The target was the eukaryotic TATA-box-binding protein: MMTPSQAQPSSVPQSQIMTMSPSTPGPPMTPVDMGGSVPQLQNIVSTVNLGCKLDLKKIALHARNAEYNPKRFAAVIMRIREPRTTALIFSSGKMVCTGAKSEEDSRLAARKYARIIQKLGFPAKFLDFKIQNMVGSCDVKFPIRLEGLVLTHGQFSSYEPELFPGLIYRMVKPRIVLLIFVSGKVVLTGNIY

The starting design was an 88-residue minibinder: VKIKRRLLRKKKEELKELVKRLNDDGASEKMKDKLYPAIAVANDAYEFLLDAFGGDDGDDDDEEVEVDEVKLAGKIASYEMMVERLSQ

The site spanned the target's strands and adjoining loops. Binder helices 1 and 2 covered the surface around target Phe73, Phe90 and Val96, while helix 3 lay across target Phe164, Leu179, Phe181 and Val187. The binder's N-terminus met the target loop from Glu162 to Pro165. All structures and effects on binding were computed from predictions of the interface, not measured.

## Round 1: Tyr36Arg + Pro37Ile

With Tyr36Arg + Pro37Ile, predicted affinity was maintained. Arg36 kept the tyrosine's contacts with target Phe90 and Lys94, but lost its hydrogen bond to target Ser92 and put a positive charge near that lysine. Ile37 additionally reached target Gln132. Salt bridges to target Glu162 and Arg72 disappeared elsewhere. The starting design was retained.

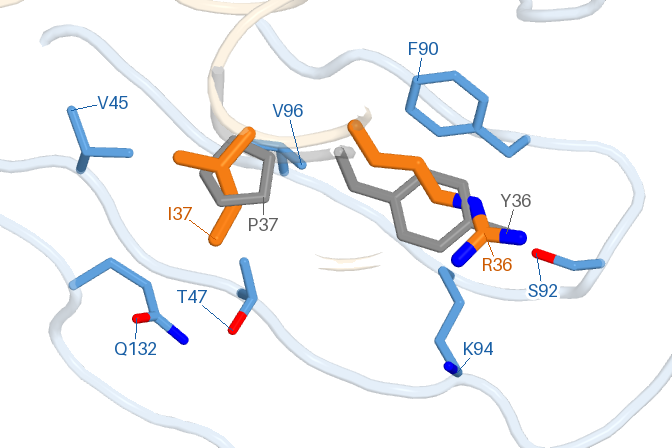
Tyr36Arg + Pro37Ile, with old side chains gray, new ones orange, and target residues including Thr47, Phe90, Ser92, Lys94 and Gln132 blue. Here and below, any dashes link polar atoms that lie close in one sampled model; the description keeps to bonds found in a majority of the models.

## Round 2: Arg6Lys + Tyr36Arg

Once Arg6Lys + Tyr36Arg was introduced, binding was expected to increase over the starting design. Lys6 stayed against target Leu163 and added a salt bridge to target Glu162, while Arg36 behaved as before. The new charge pair may explain the gain, although Lys6 was not tested alone. Both substitutions were carried forward.

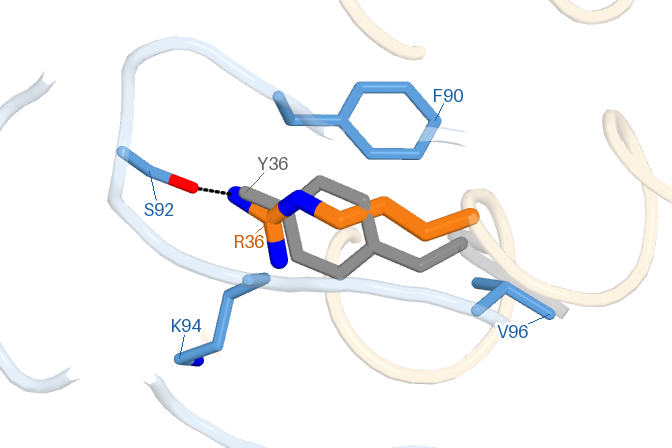
Tyr36Arg beside target Phe90, Ser92, Lys94 and Val96.

## Round 3: Ala73Gly

The Ala73Gly variant far outperformed the best design so far in predicted binding. Alanine had rested on target Leu179, Phe181 and Val187, which glycine only grazed. Binder Val70 now reached target Gln42, and binder Lys6 hydrogen-bonded to the backbone of target Glu162. Glycine usually destabilizes helices, but removing the methyl group may have let helix 3 settle closer. It was kept.

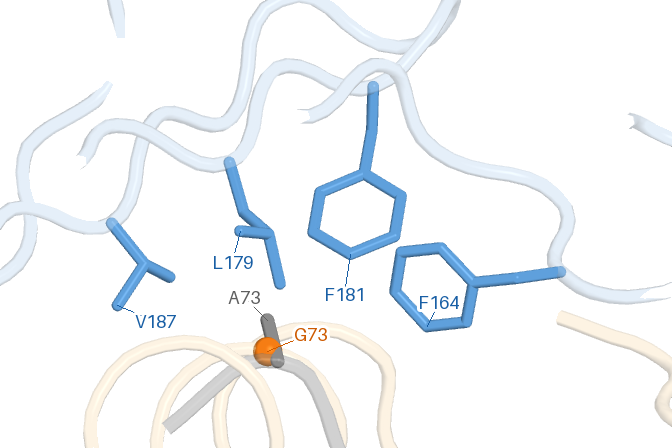
Ala73Gly beside target Phe164, Leu179, Phe181 and Val187.

## Round 4: Val1Met + Lys4Pro + Gly74Val

With Val1Met + Lys4Pro + Gly74Val, predicted affinity worsened sharply. Met1 added contact with target Phe181, and Val74 pressed against target Gln42 and Val135, where glycine had offered little. Pro4 exchanged a salt bridge to target Glu162 for contact with target Leu163. This round alone could not separate their effects, and none was kept.

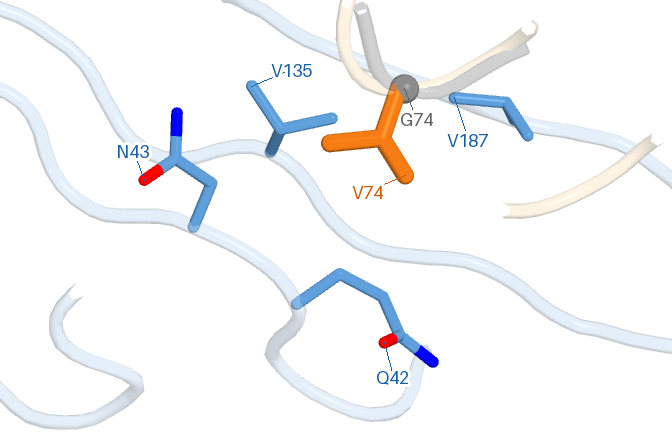
Gly74Val beside target Gln42, Asn43, Val135 and Val187.

## Round 5: Val1Met

Once Val1Met was considered alone, binding was expected to stay level with the best design so far. Methionine kept valine's contact with target Pro165 and extended to target Phe164 and Phe181. The extra hydrophobic contact brought no evident benefit, so Val1 remained.

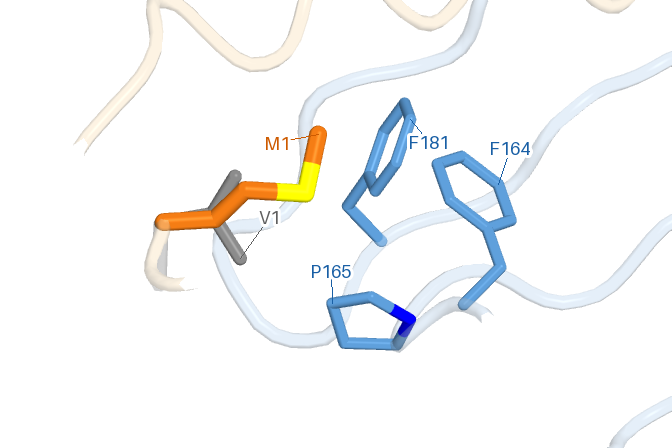
Val1Met beside target Phe164, Pro165 and Phe181.

## Round 6: Lys4Pro

The Lys4Pro variant's modelled binding fell far below that of the best design so far. Proline touched target Leu163, but target Glu162 lost both its salt bridge to position 4 and its backbone hydrogen bond from binder Lys6. This rejected substitution was enough to account for round 4. Because round 1 had lost the same bridge without a net penalty, proline's constraint on the strand backbone may also have mattered.

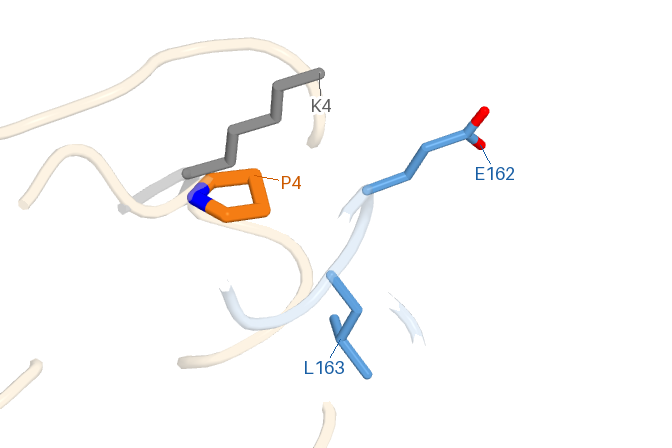
Lys4Pro beside target Glu162 and Leu163.

## Round 7: Asp44Asn + Leu72Tyr + Met82Thr

With Asp44Asn + Leu72Tyr + Met82Thr, computed affinity dropped steeply. Asn44 lost the hydrogen bond to target Thr98, and the shorter Thr82 no longer reached target Asn133. Tyr72 stayed on target Phe164, but several N-terminal contacts with that loop vanished, perhaps displaced by the larger ring. No single cause was isolated, and the set was discarded.

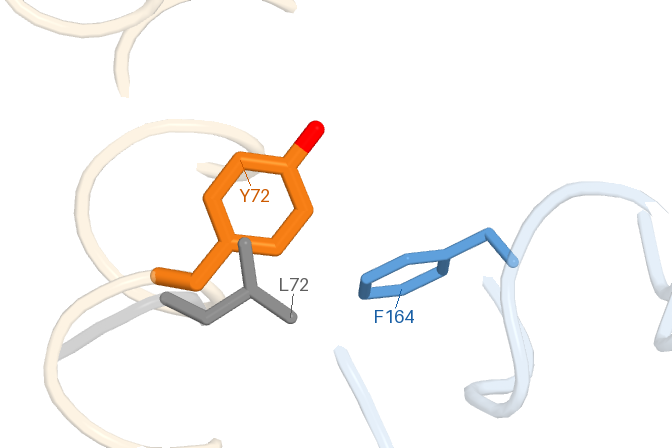
Leu72Tyr beside target Phe164.

## Round 8: Arg9Lys + Met82Leu + Glu84Ala

Once Arg9Lys + Met82Leu + Glu84Ala was introduced, binding was expected to increase over the best design so far. Position 9 had no stable target contact in either form. Leu82 retained target Asn133 and added target Val45, a suitable partner for a branched hydrophobic side chain. Ala84 still touched target Arg175, without glutamate's salt bridge, and binder Ser78 gained a hydrogen bond to target Asn43. Helix 3 plausibly fitted better overall, and all three were carried forward.

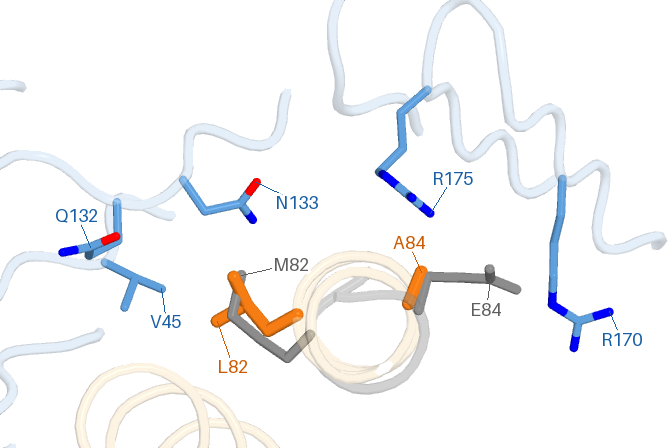
Met82Leu + Glu84Ala beside target Val45, Gln132, Asn133, Arg170 and Arg175.

## Round 9: Val41Glu + Gly73Ile + Arg85Phe

The Val41Glu + Gly73Ile + Arg85Phe variant greatly underperformed the best design so far in predicted binding. Glu41 set a charge against nonpolar target Val45, and Phe85 left target Gln132 for target Arg175 and Val177. Ile73 pressed on target Phe181, Lys185 and Val187. The binder shifted, and its Val70 and Ile76 lost contacts. Crowding at position 73 would agree with round 3, but was not isolated. None was kept.

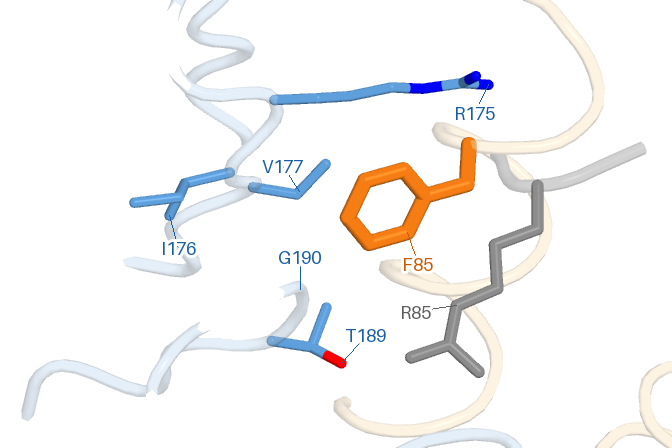
Arg85Phe beside target Arg175, Val177 and Thr189, with the old binder laid onto the new pose.

## Round 10: Leu7Val + Glu69Phe

With Leu7Val + Glu69Phe, predicted affinity worsened greatly. Val7 made firmer contact with target Leu163. Phe69 gained target Val187 but gave up the hydrogen bond to target Ser183, while binder Val70 came away from target Lys185. The ring may have hindered the seating of helix 3. The pair was dropped.

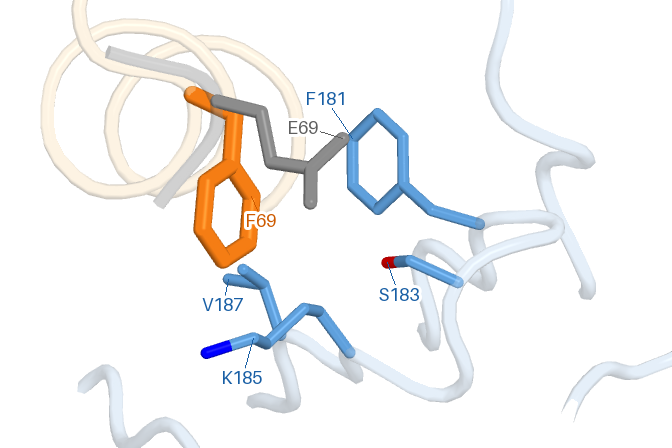
Glu69Phe beside target Phe181, Ser183, Lys185 and Val187.

## Round 11: Ile76Asp + Glu80Phe

Once Ile76Asp + Glu80Phe was introduced, binding was expected to decrease sharply. The variant could not be placed reliably, so its contacts were unknown. Ile76 had covered target Phe164 and Leu179, a poor environment for aspartate, and Glu80 had formed a salt bridge with target Arg170 that phenylalanine cannot make. Either change could have been responsible, and neither was kept.

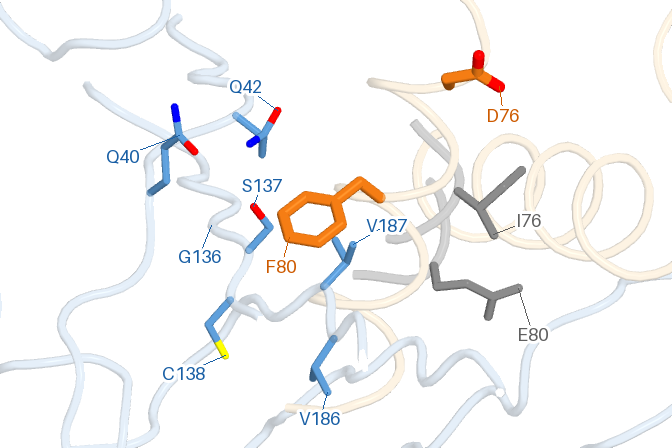
Ile76Asp + Glu80Phe laid onto the earlier design's pose, with target Gln40, Gln42, Ser137 and Val187.

## Round 12: Glu69Trp

The Glu69Trp variant's modelled binding fell far short of the best design so far. Tryptophan added target Ser137 and Val187 but lost the hydrogen bond to target Ser183. As with phenylalanine, binder Val70 separated from target Lys185, strengthening the inference that a large ring fitted poorly here. Glu69 was retained.

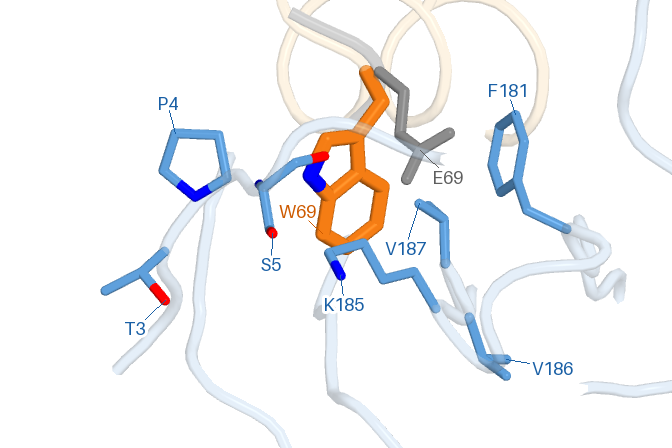
Glu69Trp with target Phe181, Lys185, Val186 and Val187.

## Round 13: Gly54Glu + Met81Gln

With Gly54Glu + Met81Gln, computed affinity was essentially unchanged. Loop position 54 made no lasting target contact before or after. Gln81 gave up methionine's contacts with target Arg175 and Ile176, but stayed on target Val177 and Thr189 and hydrogen-bonded to target Asn133. The polar gain may have offset the lost packing. Neither was adopted.

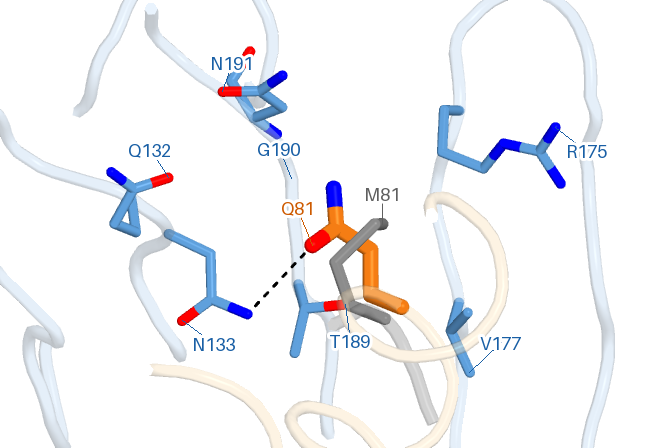
Met81Gln beside target Asn133, Arg175, Val177, Thr189 and Gly190.

## Round 14: Ile39Val + Glu69Pro

Once Ile39Val + Glu69Pro was introduced, binding was expected to match the best design so far. Val39 lost target Phe73 and only brushed target Leu88, while Pro69 kept just target Phe181. The hydrogen bond to target Ser183 thus appeared dispensable, pointing to bulk as the likelier problem in rounds 10 and 12. The pair was not carried forward.

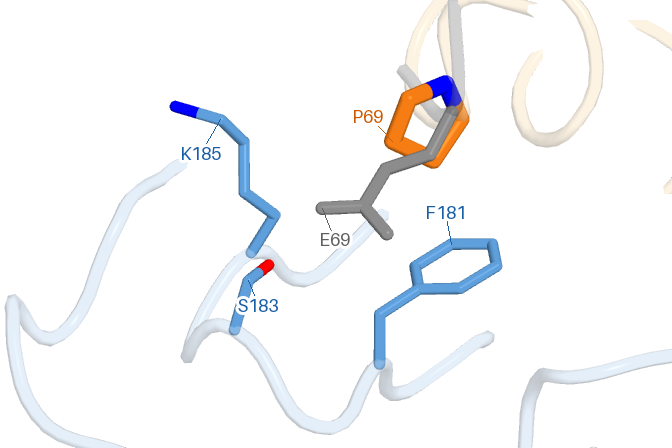
Glu69Pro beside target Phe181, Ser183 and Lys185.

## Round 15: Lys4Arg + Arg36Val

The Lys4Arg + Arg36Val variant trailed the best design so far by a wide margin in predicted binding. Arg4 preserved the salt bridge to target Glu162. Val36 kept target Phe90 but no longer reached target Lys94, and helix 2 lost contacts with target Val96 and Thr98. A long side chain at position 36 may have mattered more than relief from charge repulsion, though Arg4 could also have contributed. Both were discarded.

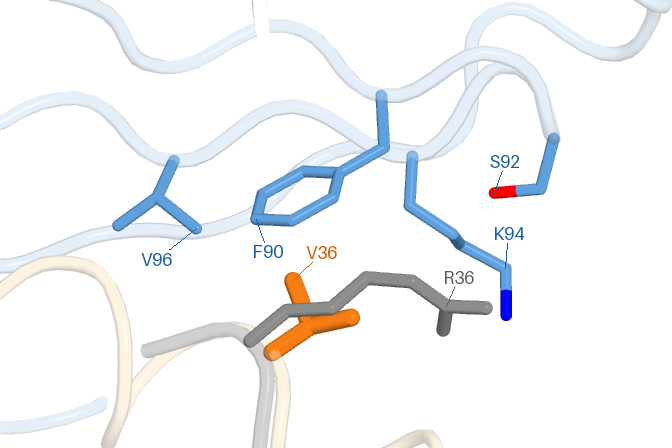
Arg36Val beside target Phe90, Ser92, Lys94 and Val96.

## Round 16: Lys4Tyr + Gly74Ser + Ala84Tyr

With Lys4Tyr + Gly74Ser + Ala84Tyr, predicted affinity fell sharply. Tyr4 lost the salt bridge to target Glu162, and Ser74, like glycine, made only glancing contacts. Tyr84 spread from target Arg175 to target Arg170, Met171 and Val177, while binder Glu80 and Leu82 each lost a contact. The missing charge pair or crowding by Tyr84 could explain the decline. None was kept.

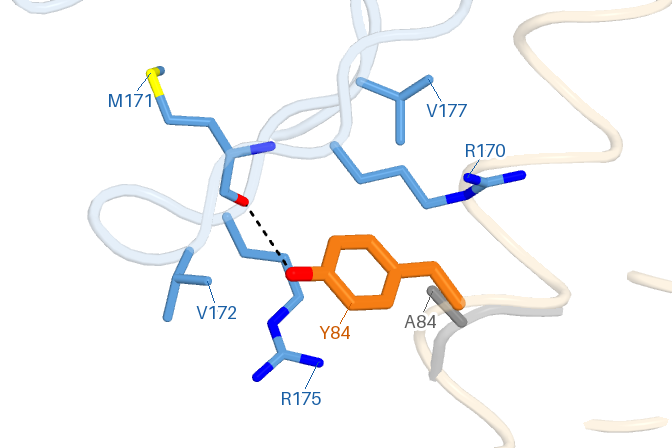
Ala84Tyr beside target Arg170, Met171, Val172, Arg175 and Val177.

## The final design

The best design overall came from round 8 and carried Arg6Lys + Arg9Lys + Tyr36Arg + Ala73Gly + Met82Leu + Glu84Ala. Its interface was modelled with confidence, and its predicted binding far exceeded that of the start.

Its sequence was: VKIKRKLLKKKKEELKELVKRLNDDGASEKMKDKLRPAIAVANDAYEFLLDAFGGDDGDDDDEEVEVDEVKLGGKIASYEMLVARLSQ

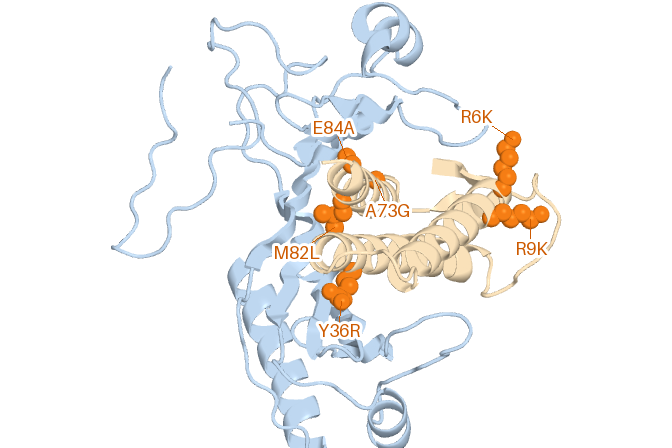
The final complex, with the target pale blue, the binder pale orange, and side chains that differ from the start as orange spheres.

The predictions favored a close-lying helix 3, with glycine at binder position 73, the only gain traced to a single substitution. The favored design placed hydrophobic Leu72 and Ile76 on target Phe164 and Leu82 on target Val45, while binder Leu15, Val19 and Leu22 covered target Phe73 and Phe90. Mostly from combined substitutions, the predictions also favored lysines at binder positions 4 and 6 near target Glu162, a long side chain at 36, aspartate at 44 for target Thr98, and glutamate at 80 for target Arg170.

They disfavored proline at binder position 4 and a large aromatic ring at 69 and, less certainly, bulk at 73 and charge at 76. Extra contacts from larger side chains often brought no predicted benefit, particularly where neighboring residues lost their own hold on the target.